# Mutating a minibinder against the aspartate carbamoyltransferase regulatory chain

Target, a bacterial aspartate carbamoyltransferase regulatory chain: MSESLQKNKLLVTAIKDGTVIDHITAAHALKIIRLLNLADHNKRVTVGLNLPSKTMGLKDLIKVEGRELTEEEIKRVAILAPEATINIIKNYQIAKKFHAEIPDVIEYVVVCPNPICITNNENMDSKFIVKKEKNNIKLKCWYCEKTFPQEEIRDYKNN

Starting 78-residue minibinder: SVEEEFDELISLLKKEGENDAAAKVAALEKKFRKNPDSLEILNEIMKEAVDILENGSEDLAFVVGLFIDEVQKLMFSD

The two are predicted to dock like this:
């Protein structure tokens, strides 16, 4: 009992090896988990939703044990969480820290919300031009030329 | 608070006769107070805490585990 209780407290909070994704746009953590299949590895995943943040008001957070995100995976995180901080943890310490940076052009990952867009009706990759206006991100579809707030994107393709 | 966690760990280390470790933690607390956002200092603190965890008694392991938890929270707090 005491060993299990003490281990449960330690396992819930501190991680020894893995990745911590911090400063996630509120309500986006579950989308990131799905996008990267973070729950498929039989390792502990801890998710904080709507946590207080001085800089963002509210933020989400993900702790993934036993998985070091690649640079490609970090770029995908940046699409959903452009202000995110990705921390690679080794032996309880931050070994590497990355700051998310949404790319100017997003190919393949975003499904165009316009149902009549050619990218939804042909076998081809989507392409979006990113427009950052103050604290808002808008995506302009290269093909149908419509512009969407990021919040209107409902579907993202896994890879 | 993290200050309370420093005090509790230092107190227990002294009580257990681990005076060299207590002095190291006290010195690290002083560095932390001068630069509370320094990743380098936070990693130094964590490295010492992990050393205590691995080499200490079971009573130390419980207190040091709580300390590790609080220090790692600082690494990810605003």
């Amino acid at each position: 009992m005491s060993e299990s209780l003490q281990k449960n407290k330690l396992l819930v909070t501190a991680i020894k090896d893995g990745t911590v994704i911090d400063h996630i746009t509120a309500a986006h953590a579950l989308k990131i988990i799905r996008l990267l299949n973070l729950a498929d590895h039989n390792k502990r995943v801890t998710v904080g939703l709507n946590l207080p943040s001085k800089t963002m008001g509210l933020k989400d957070l993900i702790k993934v044990e036993g998985r070091e995100l690649t640079e490609e995976e970090i770029k995908r995180v940046a699409i959903l969480a452009p202000e995110a901080t990705i921390n690679i943890i080794k032996n309880y310490q931050i070994a590497k820290k990355f700051h998310a940076e949404i790319p100017d052009v997003i190919e393949y990952v975003v499904v165009c919300p316009n149902p009549i867009c050619i990218t939804n009706n042909e076998n081809m990759d989507s392409k979006f031009i990113v427009k950052k206006e103050k604290n808002n991100i808008k995506l302009k579809c290269w093909y149908c030329e419509k512009t969407f707030p990021q919040e209107e994107i409902r579907d993202y393709k896994n890879n | 608070s993290v200050e309370e966690e420093f005090d509790e760990l230092i107190s227990l280390l002294k009580k257990e006769g681990e005076n060299d470790a207590a002095a190291k933690v006290a010195a690290l607390e002083k560095k932390f107070r001068k630069n509370p956002d320094s990743l380098e200092i936070l990693n130094e603190i964590m490295k010492e805490a992990v050393d205590i965890l691995e080499n200490g008694s079971e009573d130390l392991a419980f207190v040091v585990g709580l300390f590790i938890d609080e220090v790692q929270k600082l690494m990810f707090s605003d």

The site spanned the target's Thr13–Ile15 loop, Tyr92 with neighboring Gln93 and Ile94, and a strand surface formed by Val20, Asn87 and Ile89. The binder covered it with helices 3 and 4 and a short tail. Every structure and binding outcome here was predicted by computer, not measured. All mutations were in the binder, each made on the template, meaning the best design so far.

## Ile94 and the edges of the site

N43V+M75D sharply weakened the modelled interaction, leaving no reliable placement. In helix 3, Asn43 had hydrogen-bonded to the backbone of target Ile94, while Met75 in helix 4 lay against its side chain. Valine cannot make that bond and aspartate suits a greasy neighbor poorly, so either could have been responsible.

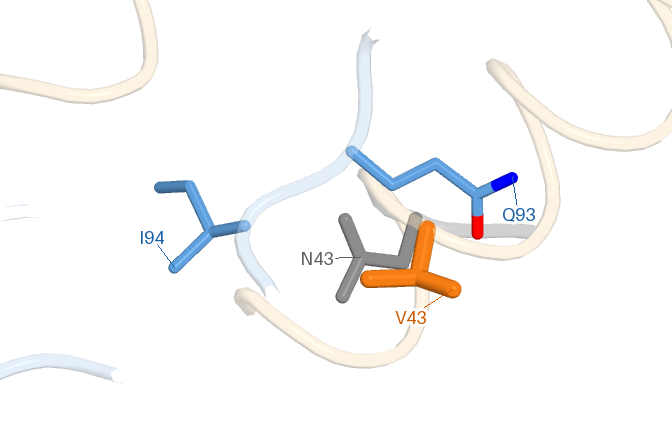
N43V laid onto the earlier pose near target Gln93 and Ile94, with old side chains gray, new ones orange and target residues blue. Each close-up shows one of several predicted models, with close polar atoms joined by dashes; a bond that most other predictions lack is treated as absent in the text.

L39E+G65E+D78Q raised predicted affinity and became the template. Glu65 in helix 4 reached target Lys9, where glycine had made no lasting contact. Position 39 in helix 3 let go of target Ile94, and the tail's Gln78 gave up aspartate's bonds to target His23, Ser53 and Lys59, only grazing Lys97 and His99. The binder also shifted, bringing its Phe62 and Leu66 onto target Val12, so no single mutation could take the credit.

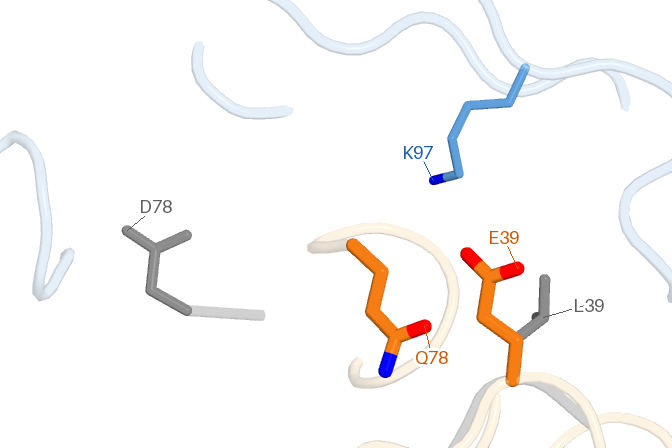
D78Q and L39E with target Lys97, the old binder laid onto the new pose.

## Tyr92 and the target's N-terminal stretch

M46F+I68Y was predicted to impair binding severely, and no trustworthy pose emerged. Met46 and Ile68 had both leaned on target Tyr92, from helices 3 and 4 respectively. Two bulky rings may have crowded that tyrosine.

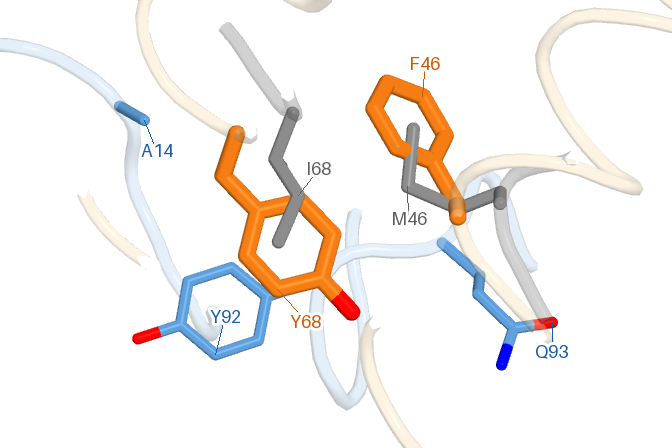
M46F and I68Y with target Ala14, Tyr92 and Gln93.

With L53K+M75F, the modelled interaction got stronger, and both mutations were kept. Lys53 in helix 3 only brushed target Tyr92, which leucine had rested on. Phe75 retained methionine's hydrophobic contact with target Ile94 but lost a backbone hydrogen bond to Lys97. The gain may have come from the accompanying shift in pose, which paired binder Glu39 with target Lys97 in a salt bridge.

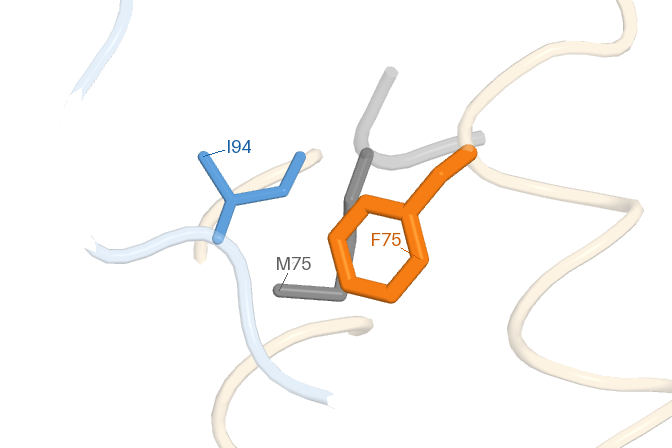
M75F beside target Ile94.

Predicted affinity fell steeply with F62M+D69H+Q72R, which could not be docked convincingly. All three positions lay along helix 4. Phe62 had covered target Met1, Leu5 and Lys9; Asp69 had hydrogen-bonded to the backbone of target Thr13 and Ala14, and Gln72 to that of Ile15 and Tyr92. Backbone bonds demand precise reach and geometry, which histidine and arginine probably could not reproduce.

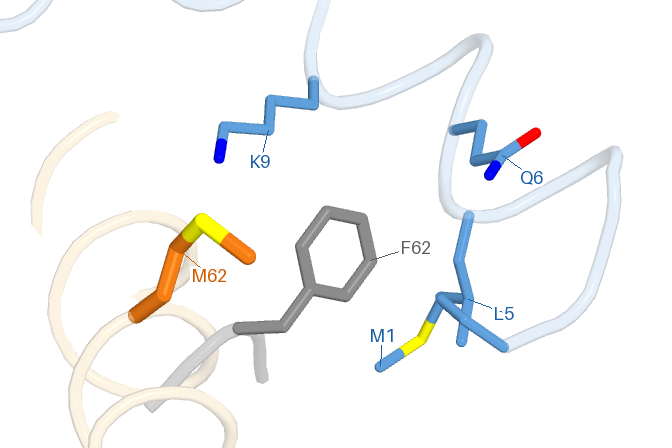
F62M laid onto the earlier pose, with target Met1, Leu5, Gln6 and Lys9.

L66E+S77A left predicted affinity essentially unchanged, so the template stayed. Position 66 traded packing on target Asn8 and Lys9 for a salt bridge to Lys9, while tail position 77 remained marginal. Binder Asp69 lost its bond to the target's Thr13 backbone, perhaps offsetting the new charge pair.

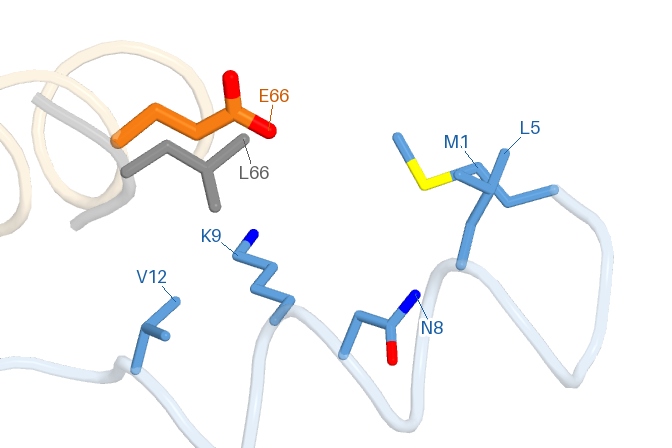
L66E with target Met1, Leu5, Asn8, Lys9 and Val12.

## The Val20 surface and the binder's tail

F62L+F76L made the modelled interaction much weaker. Leu62 touched the same target residues as phenylalanine had. At the end of helix 4, however, Phe76 had spanned target Val20, Asp22, Leu61, Asn87 and Ile94, whereas leucine reached only Val20 and Asn87. Binder Gln78 also lost its backbone bonds to target Ser53 and Lys54. Underfilling at 76 looked the likelier cause.

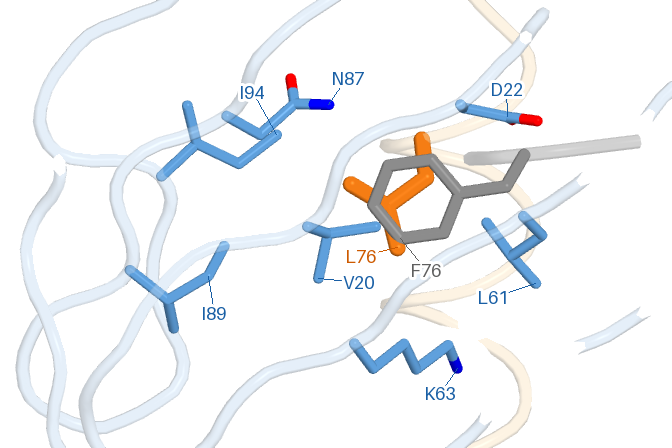
F76L among target Val20, Asp22, Leu61, Lys63, Asn87, Ile89 and Ile94.

F76E+S77Y was also predicted to impair binding badly. Glu76 formed a salt bridge with target Lys63 but abandoned Val20, Asn87 and Ile94, while Tyr77 merely skimmed Lys59. The tail's backbone bonds disappeared again, as did binder Gln72's bond to target Tyr92. A charge pair apparently could not replace the ring's broad coverage.

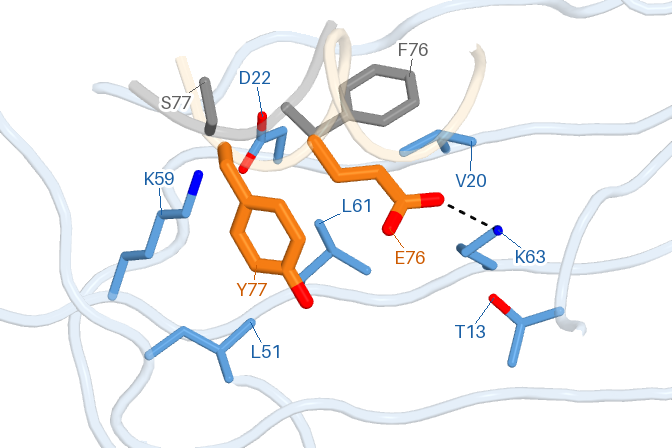
F76E and S77Y with target Thr13, Val20, Asp22, Leu51, Lys59, Leu61 and Lys63.

K53L+Q78W lowered predicted affinity. Leucine at 53 made as little contact with target Tyr92 as lysine had. Trp78 settled on target Leu51 and Pro52, but the tail's bonds to Ser53 and Lys54 vanished, along with binder Phe76's backbone bond to target Lys59. Accommodating the large ring may have pulled the tail out of position.

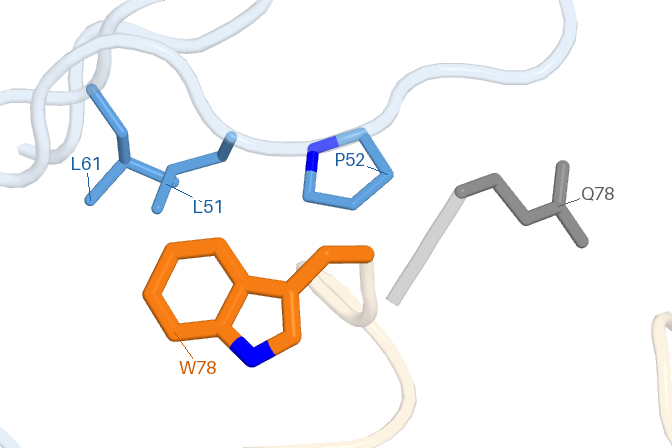
Q78W with target Leu51, Pro52 and Leu61, the old binder laid onto the new pose.

## Helices 3 and 4 along the Ala14 and Tyr92 loops

For E54L+F62M+I68A, the modelled interaction got far weaker, with no dependable arrangement. Leucine removed binder Glu54's hydrogen bond from helix 3 to target Asn91, and alanine took away most of the side chain that had supported target Tyr92. Methionine also replaced the ring facing the target's N-terminus. Their separate effects were unresolved.

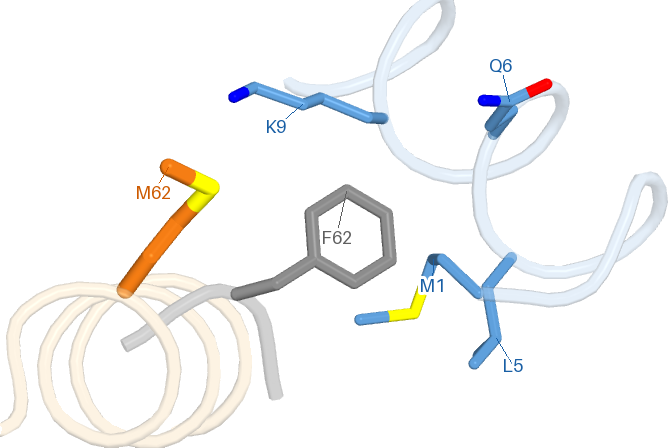
F62M laid onto the earlier pose beside target Met1, Leu5, Gln6 and Lys9.

N43D+M46L brought a large fall in predicted affinity. Asp43, like asparagine in this template, hardly met target Gln93 and Ile94. Leu46 kept methionine's contact with Gln93 but lost Tyr92, and binder Glu65 lost its salt bridge to target Lys9. Together with the earlier phenylalanine mutant, this suggested that methionine's long, flexible shape suited the spot.

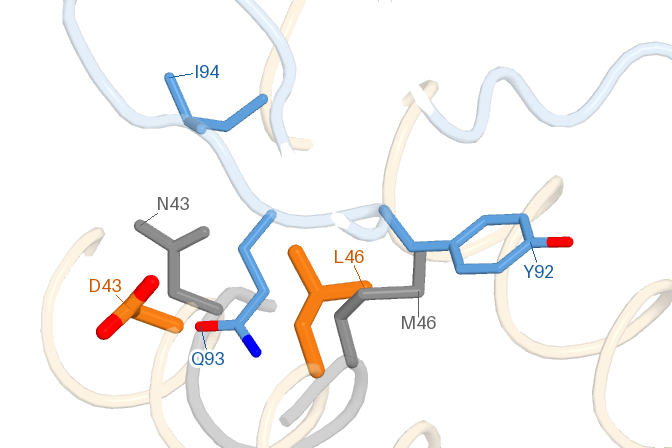
M46L and N43D with target Tyr92, Gln93 and Ile94.

N43Q+D69S was predicted to impair binding heavily and yielded no credible complex. Asn43 had contributed little visible contact, making position 69 the stronger suspect. Serine is shorter than aspartate and uncharged, and probably could not hold the target's Thr13–Ala14 backbone.

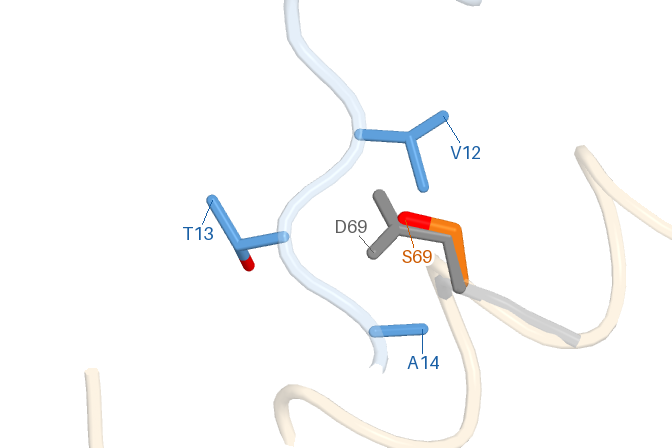
D69S laid onto the earlier pose, with target Val12, Thr13 and Ala14.

Predicted affinity dropped sharply with K53R+Q72K, and the binder's position became uncertain. Lys53 had been peripheral, whereas Gln72 had bridged the backbones of target Ile15 and Tyr92. Glutamine's amide both donates and accepts hydrogen bonds. Lysine, like the arginine tried earlier, only donates, and would bring positive charge near target Lys63.

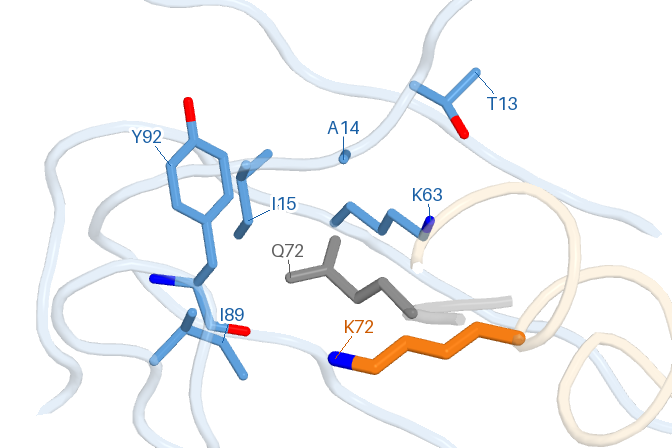
Q72K laid onto the earlier pose, with target Thr13, Ala14, Ile15, Lys63, Ile89 and Tyr92.

K47Q+F76V greatly weakened the modelled interaction. Gln47 in helix 3 turned a glancing contact with target Gln93 into a hydrogen bond. Val76 gained a backbone bond to target Asn87 but lost Asp22, Leu61 and Ile94. The tail's backbone bonds and the Glu39 salt bridge went too, again consistent with too small a side chain at 76.

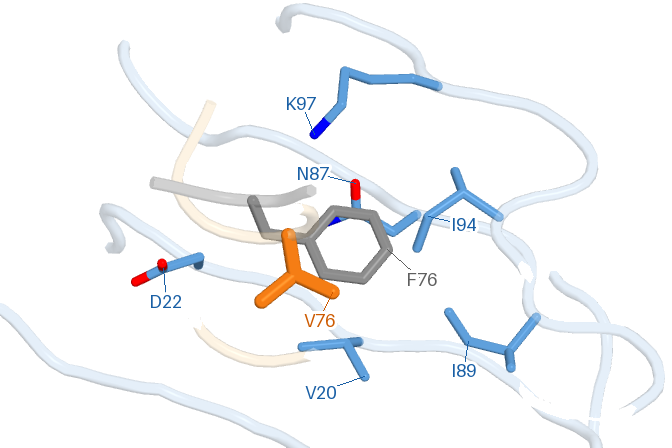
F76V with target Val20, Asp22, Asn87, Ile89, Ile94 and Lys97, the old binder laid onto the new pose.

V50S+D69L was predicted to impair binding. Ser50 in helix 3 exchanged valine's packing on target Tyr92 for a hydrogen bond to Asn91. Leu69 lay along target Val12, Thr13 and Ala14 but could not make aspartate's backbone bonds. Each swap plausibly mismatched the local chemistry, one polar against a ring and the other greasy against backbone.

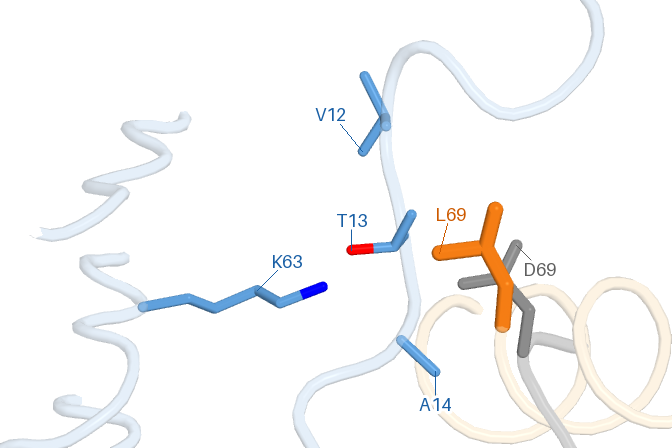
D69L with target Val12, Thr13, Ala14 and Lys63.

With L66K+F75M, predicted affinity rose, and this mutant became the template. Lys66 dropped leucine's contacts with target Asn8 and Lys9, and the restored Met75 still lay on Ile94. Neither change directly explained the gain. Elsewhere, binder Asp69 added a hydrogen bond to target Thr13, Gln72 added one to Lys63, and Phe76 reached Ile89, suggesting that helix 4 had seated better.

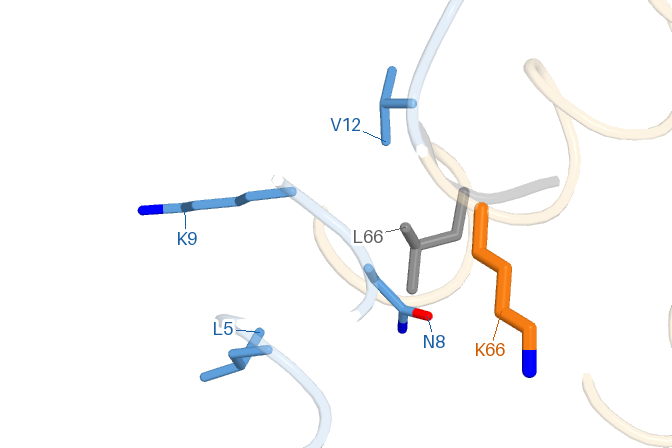
L66K with target Leu5, Asn8, Lys9 and Val12.

## The whole interface

The best design carried L39E+L53K+G65E+L66K+D78Q, with a confidently modelled interface and far higher predicted affinity than the start.

Its sequence: SVEEEFDELISLLKKEGENDAAAKVAALEKKFRKNPDSEEILNEIMKEAVDIKENGSEDLAFVVEKFIDEVQKLMFSQ

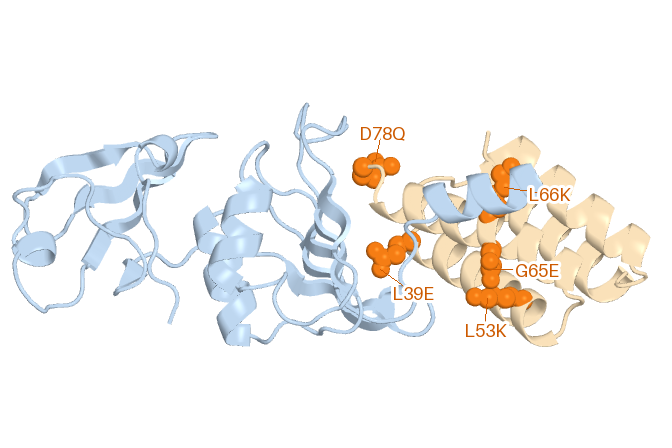
The final complex, with the target pale blue, the binder pale orange and side chains that differ from the start as orange spheres.

Because mutations always came in groups, individual preferences remained inferences. The predictions favored a large aromatic, Phe76, over the target's Val20 surface, and hydrogen-bonding Asp69 and Gln72 against the target's loop backbones. They favored aliphatic Met46, Val50 and Ile68 around target Tyr92, and methionine or phenylalanine at 75 against target Ile94. At the edges, the best design paired binder Asp37 and Glu39 with target Lys54 and Lys97, while position 66 tolerated either charge.

The predictions disfavored smaller or charged residues at 76, positive charge at 72, replacing Asp69 or Asn43, resizing the side chains around target Tyr92, and tryptophan in the tail. New salt bridges or hydrogen bonds did not compensate when the central contacts were lost.